# Fitting a minibinder to the helical face of a CBS domain

This site posed a problem of mixed chemistry: a binder had to cover alanines and larger nonpolar side chains while accommodating the acidic and basic groups around them. The target was a bacterial CBS domain-containing protein, and the binder had 73 residues, with an N-terminal loop and four helices. All structures and effects described here were predicted, and none rests on a binding measurement.

Target sequence: MVPISEYAAVTVGTSLIDAVRVLERAQDAYTVSKYQHRAILVLSPEGQVVGKISQLRALKAIESDHEFGDEIDEMRKFNFSEDYIAQLRDKYRSRKKIIREDTLREAAAKKVEEFMQAPTPGEYVSEDCRLDTAIHKLVAGTHLSLLVTRDKEIVGILRISDVFAAVFHEMASLEY

Starting binder: QEIRELSVKDHAKLLSSDAFMKSFVAFVKRHSVYNFDESVSEWLSENGLKSIEELNDSQKRDFYDFLFDRFLQ

Modelled complex:
């Protein structure tokens, strides 16, 4: 379990650009590891954890401002050829690779609550819960982490990697 | 005791202990074919450390992640 105090956080109403700055500083605080991409937390005004933001989630918020897919789907409904649709899609992707200043300015103003990853009810576990029950929640819900609670307050995050050390060590005591 | 029967809180305390970390390192080393000591030394050096005894609780979690990724896939 990673204590909540080890996570960087922003509040609801924070802009994408400010959240990216916080995320960048949080990544610089970690050592060289593939787990440098730890999410930041989104807090309500009351200090409750209401979501999280990864680098991928922030990039998706920028990308989703450019929709061309609905236009392509409509062209298929009118029996345009797949070759013609593919050519238009390639032209659009080429232009989209040039990020324009107005597009970035619009995305930078988005609020974190518009693109954050909000936890589902199945992603919470009490700190007093048995580890085997927590493992089942991770597996059954295909979750990479659970929010750990004490008296309805979030005190940490149980990552799937935290569980693996215990499971593999216990397996080492078995002979097959 | 069976680790799966621990509470989430007590499991977190277990992972923070030097005794469990050393036992887990011995387990991973026993099942590694090549380059275990060299890979660990390189990781420690990249993190500004000389030995696993210097790891704080946060660094222990990062070290477990490294061991899983490098040796237990």
């Amino acid at each position: 379990m990673v204590p909540i105090s080890e996570y960087a956080a922003v509040t609801v109403g924070t802009s994408l650009i400010d959240a990216v700055r916080v995320l960048e500083r949080a990544q610089d605080a970690y050592t060289v590891s593939k787990y440098q991409h730890r999410a930041i937390l989104v807090l309500s005004p009351e200090g409750q954890v209401v979501g999280k933001i990864s680098q991928l989630r922030a990039l998706k918020a920028i990308e989703s401002d450019h929709e061309f897919g609905d236009e392509i789907d409509e062209m298929r409904k009118f029996n345009f050829s797949e070759d013609y649709i593919a050519q238009l899609r390639d032209k659009y992707r080429s232009r989209k690779k040039i990020i324009r200043e107005d597009t970035l300015r619009e995305a930078a103003a988005k609020k974190v609550e518009e693109f954050m990853q909000a936890p589902t009810p199945g992603e919470y576990v009490s700190e007093d819960c048995r580890l085997d029950t927590a493992i089942h929640k991770l597996v059954a819900g295909t979750h990479l982490s659970l929010l750990v609670t004490r008296d309805k307050e979030i005190v940490g995050i149980l990552r799937i990697s935290d569980v693996f050390a215990a499971v593999f060590h216990e397996m080492a005591s078995l002979e097959y | 005791q069976e680790i799966r029967e621990l509470s989430v809180k007590d499991h977190a305390k277990l992972l923070s202990s030097d005794a469990f970390m050393k036992s887990f390192v011995a387990f991973v080393k026993r099942h590694s074919v090549y380059n275990f000591d060299e890979s660990v030394s390189e990781w420690l050096s990249e993190n500004g450390l000389k030995s696993i005894e210097e790891l704080n609780d946060s660094q222990k979690r990062d070290f477990y992640d490294f061991l899983f990724d490098r040796f237990l896939q």

Every replacement was made in the binder, and each mutant was compared with the current lead, the best design up to that point.

## The N-terminal loop and neighbouring helices

Versus the starting design, Leu6→Phe/Phe27→Tyr was probably a far weaker binder. Binder Leu6, in the loop, had made a backbone hydrogen bond with target Leu131, while Phe27 in helix 2 had rested against target Phe168 and Ala172. The mutant could not be placed reliably, so neither the added bulk nor the new hydroxyl could be singled out.

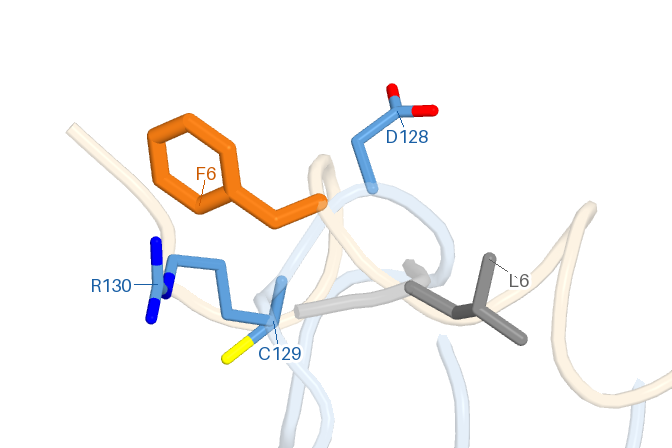
Leu6→Phe, overlaid on the earlier pose near target Asp128, Cys129 and Arg130, with the old side chain gray, the new one orange and target residues blue. These views use one predicted model apiece and draw its polar contacts as dashes; the description keeps to bonds found in a majority of the models.

Ile3→Phe/Arg4→Leu reduced predicted binding. In the loop, binder Ile3 had touched target Ala166, and Arg4 had combined a salt bridge to target Glu170 with backbone hydrogen bonds to Leu131 and Asp132. With no dependable pose, the roles of the new ring and the lost charge remained unresolved.

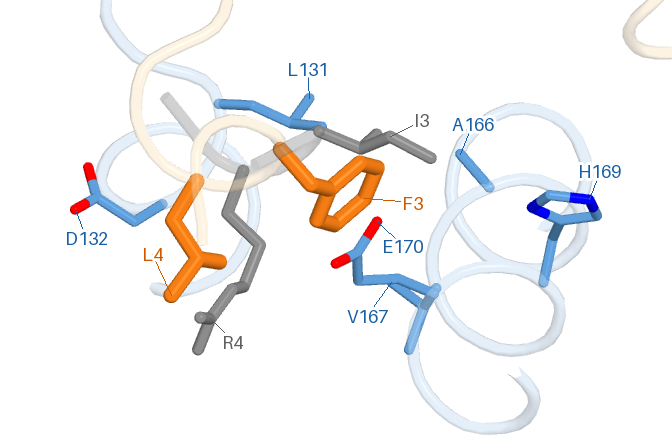
Ile3→Phe/Arg4→Leu near target Leu131, Asp132, Ala166 and Glu170.

For Glu5→Lys/Leu15→Pro, the modelled interface bound much worse. Binder Glu5 had lain against target Arg130, and Leu15 against target Asp162. The new arrangement was uncertain, but there were two plausible liabilities: lysine brought a positive charge toward an arginine, and proline, lacking an amide hydrogen, could have disrupted helix 1.

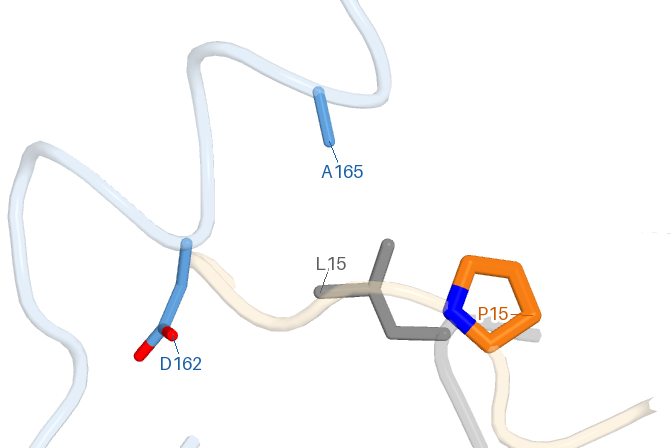
Leu15→Pro, overlaid on the earlier pose near target Asp162 and Ala165.

Val8→Trp/Leu15→Trp was probably a far weaker binder than the current lead. Binder Val8 in helix 1 had nestled among target Glu127, Cys129, Val148 and Leu158. Tryptophan may have overfilled that space or crowded target Asp162 from position 15, although no trustworthy pose emerged to show either.

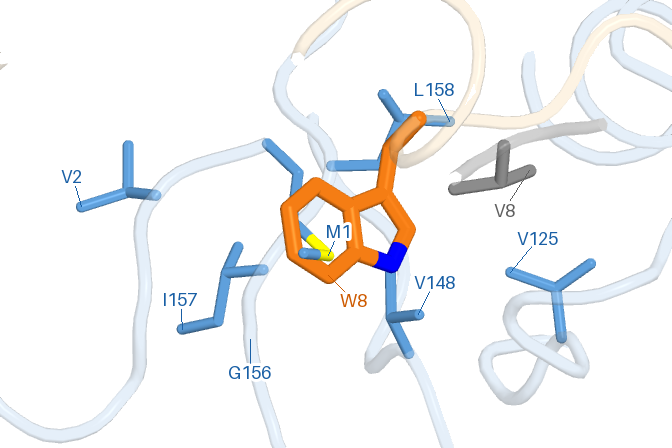
Val8→Trp, overlaid on the earlier pose near target Val125, Val148 and Leu158.

## Contacts from the loop to helix 4

Glu5→Tyr/Phe20→Ser sharply reduced predicted binding and left the pose undetermined. Binder Phe20 in helix 2 had covered target Ala165 and His169, a surface that serine was probably too small to shield. The simultaneous loss of glutamate beside target Arg130 prevented a firm attribution.

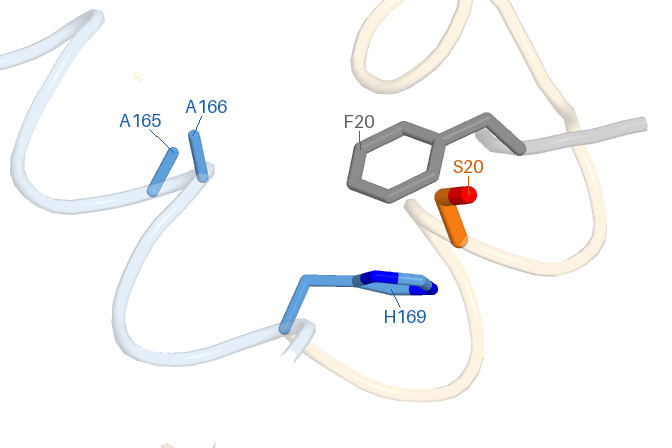
Phe20→Ser near target Ala165, Ala166 and His169.

With Ile3→Phe/Arg61→Glu, the computed interface bound much worse. Binder Arg61 in helix 4 had touched target Val2 and paired with target Glu6, despite lying near target Arg159. Glutamate might have turned that pairing into repulsion, but the pose was unreliable, and phenylalanine at position 3 had already appeared in one weakened mutant.

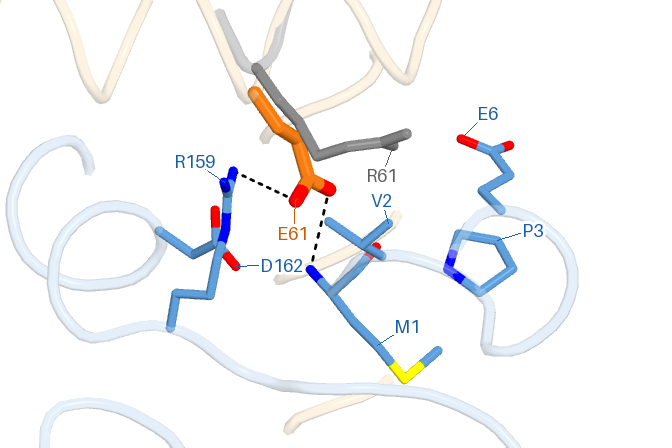
Arg61→Glu near target Val2, Glu6, Arg159 and Asp162.

Ala12→Leu/Leu72→Glu was probably a weaker binder than the current lead. Binder Ala12 in helix 1 had met target Met1, and Leu72 in helix 4 had met target Phe168. Crowding at the former or charge against a ring at the latter could have been responsible; the mutant gave no clear placement.

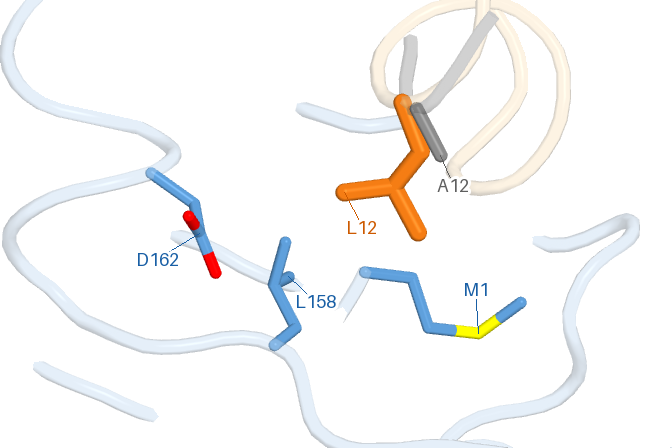
Ala12→Leu near target Met1, Leu158 and Asp162.

## The loop beside target Asp132

Glu2→Asp/Arg4→Lys did not appreciably alter predicted binding. The shorter binder Asp2 only grazed target Glu170, perhaps easing the earlier repulsion. Lys4 still touched target Asp132 but lacked arginine's salt bridge and backbone hydrogen bonds, and binder Glu5 lost contact with target Arg130. Gains and losses may have cancelled, and the starting design remained the current lead.

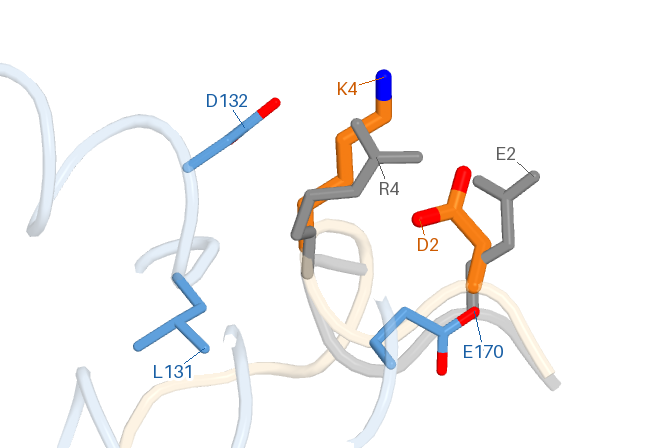
Glu2→Asp/Arg4→Lys near target Leu131, Asp132 and Glu170.

For Arg4→Phe/Phe24→Tyr, the modelled interface bound better, and both replacements were carried forward. Binder Phe4 kept the backbone hydrogen bonds to target Leu131 and Asp132, exchanging the salt bridge for contact with target Ile135 and Val167. The repulsion between binder Glu2 and target Glu170 also disappeared. In helix 2, Tyr24 stayed on target Ala165 but left His169. Burying a ring against nonpolar side chains plausibly helped, though this was not tested alone, and the earlier leucine mutant cautioned against assuming that any hydrophobic residue would do.

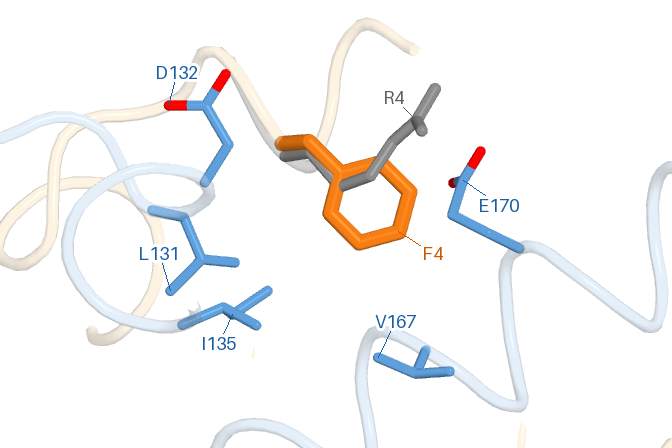
Arg4→Phe near target Leu131, Asp132, Ile135, Val167 and Glu170.

## The target's C-terminal helix and adjoining strands

Versus the current lead, Phe20→Tyr/Asp69→Glu was probably an equally good binder, and it was not retained. Binder Tyr20 stayed against target His169 and hydrogen-bonded to the backbone of Ala165. In helix 4, Glu69 lost aspartate's hydrogen bond to target Tyr35, and binder Asp65 lost its salt bridge to target Arg159. A new hydrogen bond thus came with no net gain.

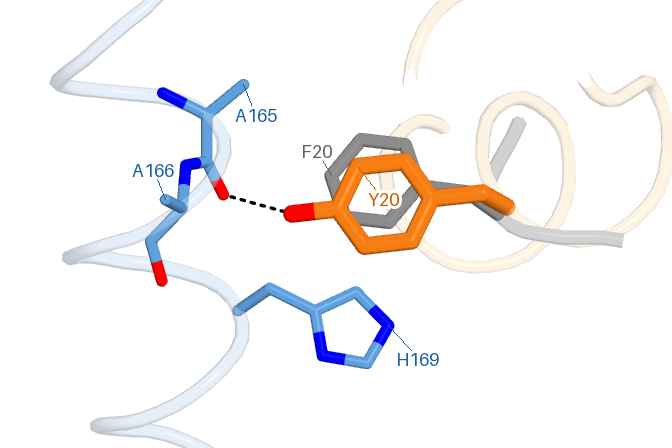
Phe20→Tyr near target Ala165, Ala166 and His169.

Val8→Ile/His11→Tyr boosted predicted binding and became the current lead. Binder Ile8 preserved the backbone hydrogen bonds to target Glu127 and Cys129, while its side chain reached Val125 and Ala134 as well as Val148 and Leu158. One extra carbon apparently suited a pocket that tryptophan may have overfilled. Nearby in helix 1, Tyr11 kept histidine's contacts with target Leu131 and Asp162, adding packing and a hydrogen bond to the backbone at Ala166. Either replacement could have supplied the gain, which came despite a lost salt bridge between binder Lys9 and target Asp128.

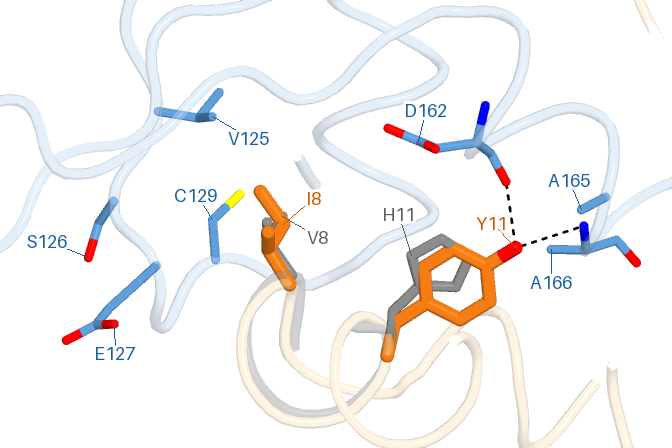
Val8→Ile/His11→Tyr near target Val125, Glu127, Cys129, Asp162 and Ala166.

With Phe27→Lys/Tyr64→Trp, the computed interface bound worse. Binder Phe27 had covered target Phe168, Met171 and Ala172, whereas lysine lay along His169, Ala172 and Ser173. In helix 4, Trp64 made no lasting contact where tyrosine had touched target Ala165. Both changes withdrew rings from nonpolar surface, a likely cost.

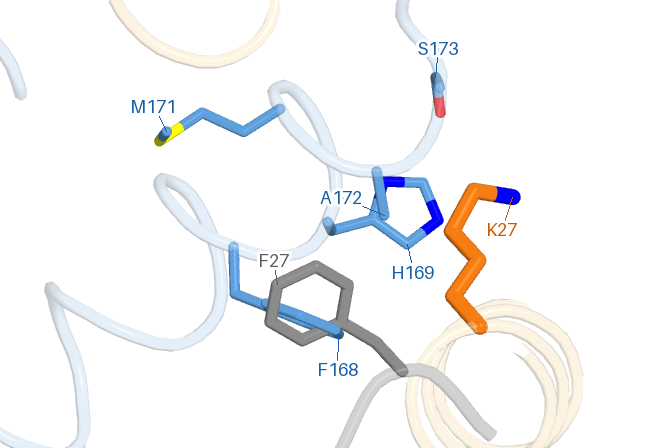
Phe27→Lys near target Phe168, His169, Met171, Ala172 and Ser173.

Tyr11→Trp/Leu15→Gln probably bound about as well as the current lead, and was set aside. Binder Trp11 extended onto target Ala165 but lost the hydrogen bond to Ala166, while Gln15 gained one to target Asp162. In this pairing, position 11 accepted a larger ring and position 15 a polar side chain.

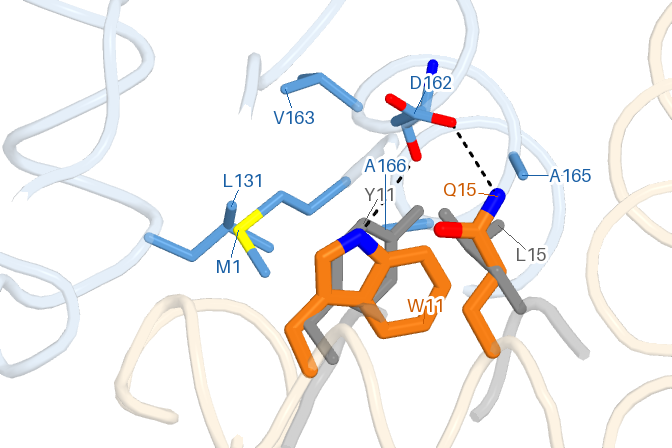
Tyr11→Trp/Leu15→Gln near target Leu131, Asp162, Ala165 and Ala166.

Leu15→Met/Arg30→Leu reduced predicted binding. Binder Met15 touched target Asp162 as leucine had, but Leu30 in helix 2 offered nothing in place of arginine's salt bridge to target Glu175. That loss was a reasonable suspect, although binder Tyr64 and Phe68 also slipped from target Ala165 and Ile160, respectively.

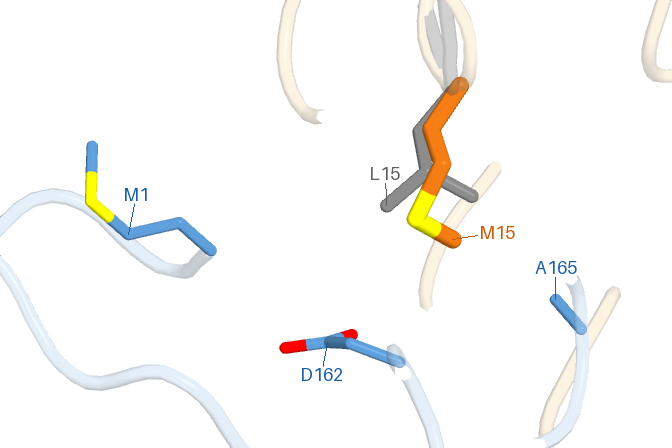
Leu15→Met near target Met1, Asp162 and Ala165.

## The loop and the face of helix 4

For Ile3→Leu/Leu6→Ile, the modelled interface bound worse. Binder Leu3 still touched target Ala166 and Glu170, and Ile6 kept the backbone hydrogen bond to target Leu131. The contacts did not explain the decline.

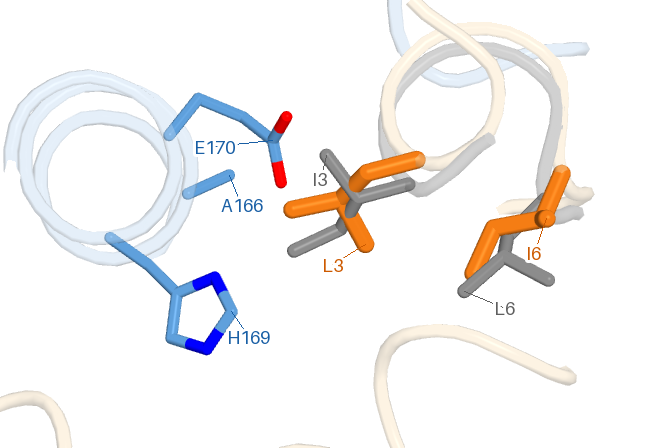
Ile3→Leu/Leu6→Ile near target Ala166, His169 and Glu170.

Versus the current lead, Phe68→Tyr/Asp69→Tyr was probably the stronger binder, and both replacements were kept. Binder Tyr68 lay against target Ile160, Ser161 and Phe164, just as phenylalanine had. Asp69 had by then no persistent contact, and Tyr69 only brushed target Tyr35, Gln36 and Ile160. Tyrosine's ring and hydroxyl may have suited this partly polar edge, but such small contact changes left the gain largely unexplained.

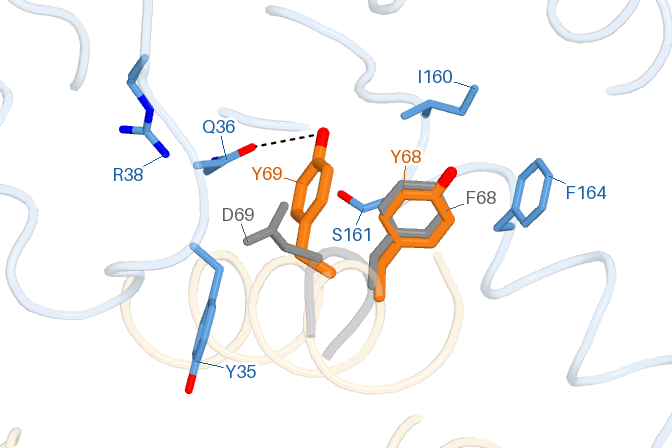
Phe68→Tyr/Asp69→Tyr near target Tyr35, Gln36, Ile160, Ser161 and Phe164.

Ser7→Tyr/Lys9→Arg greatly reduced predicted binding. Binder Ser7 had sat against target Asp128, while Lys9 had again formed a salt bridge there, alongside a backbone hydrogen bond to target Glu127. No convincing pose was found. Since arginine preserved the charge, bulk at the entrance to helix 1 was one possible cause.

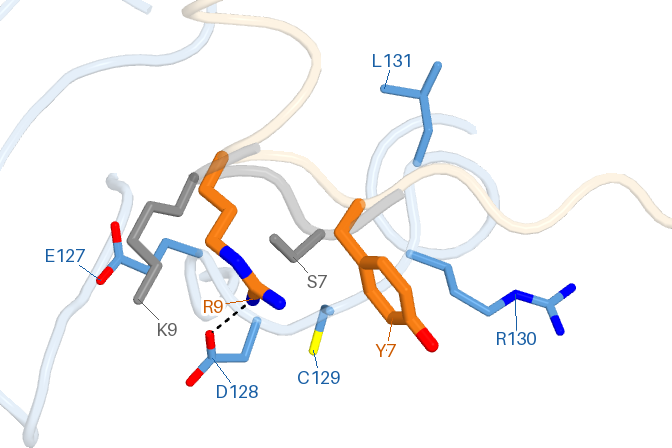
Ser7→Tyr/Lys9→Arg near target Glu127, Asp128, Cys129 and Arg130.

With Glu5→Gly/Arg61→Met, the computed interface bound no differently, so the current lead stood. Binder Gly5 scarcely reached target Arg130. Met61 lost the salt bridge to target Glu6 but touched target Met1 and Val2 and kept a backbone hydrogen bond with Arg159. Binder Ser58 gained a hydrogen bond to target Glu6, perhaps compensating. Neither original charge appeared indispensable.

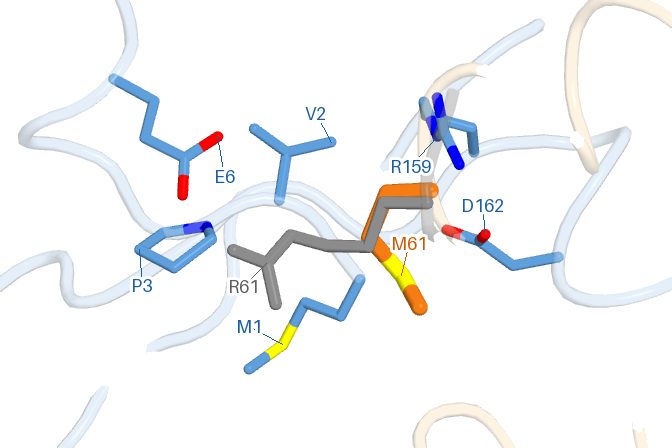
Arg61→Met near target Met1, Val2, Glu6 and Arg159.

## What this target wants from a binder

The best design combined Arg4→Phe/Phe24→Tyr, Val8→Ile/His11→Tyr and Phe68→Tyr/Asp69→Tyr. It had a confidently modelled interface and was predicted to bind far better than the starting design.

Final binder: QEIFELSIKDYAKLLSSDAFMKSYVAFVKRHSVYNFDESVSEWLSENGLKSIEELNDSQKRDFYDFLYYRFLQ

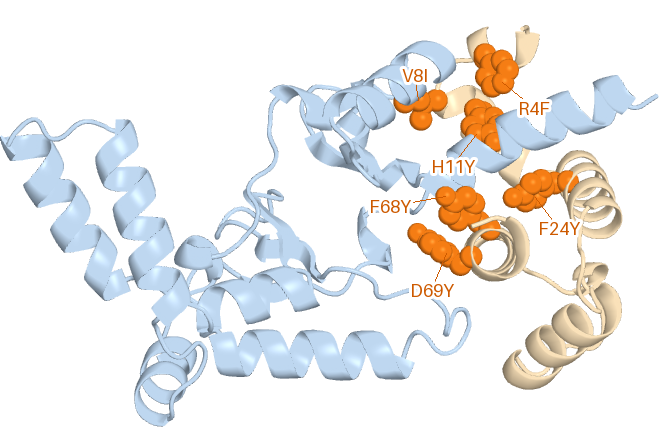
The final complex, with the target pale blue, the binder pale orange and side chains that differ from the start as orange spheres.

The predictions favored nonpolar side chains fitted along a hydrogen-bonded backbone: phenylalanine at binder position 4 against target Ile135 and Val167, isoleucine at 8 against target Val148 and Leu158, and a large aromatic at 11 over target Leu131 and Ala166. They also favored rings at binder positions 20, 24, 27, 64 and 68, covering the target helix from Ile160 to Ala172, with tyrosine at 69 on its edge. Around this core, the best design kept salt bridges from binder Lys9, Arg30 and Asp65 to target Asp128, Glu175 and Arg159, respectively.

Because replacements came in pairs, the warnings remained inferences. The predictions argued against very bulky residues at binder positions 7 and 8, proline in helix 1, small or charged substitutes for the helix 2 rings, acid at 61 or 72, and changes to Ile3 and Leu6, where even a paired swap of isomers weakened modelled binding.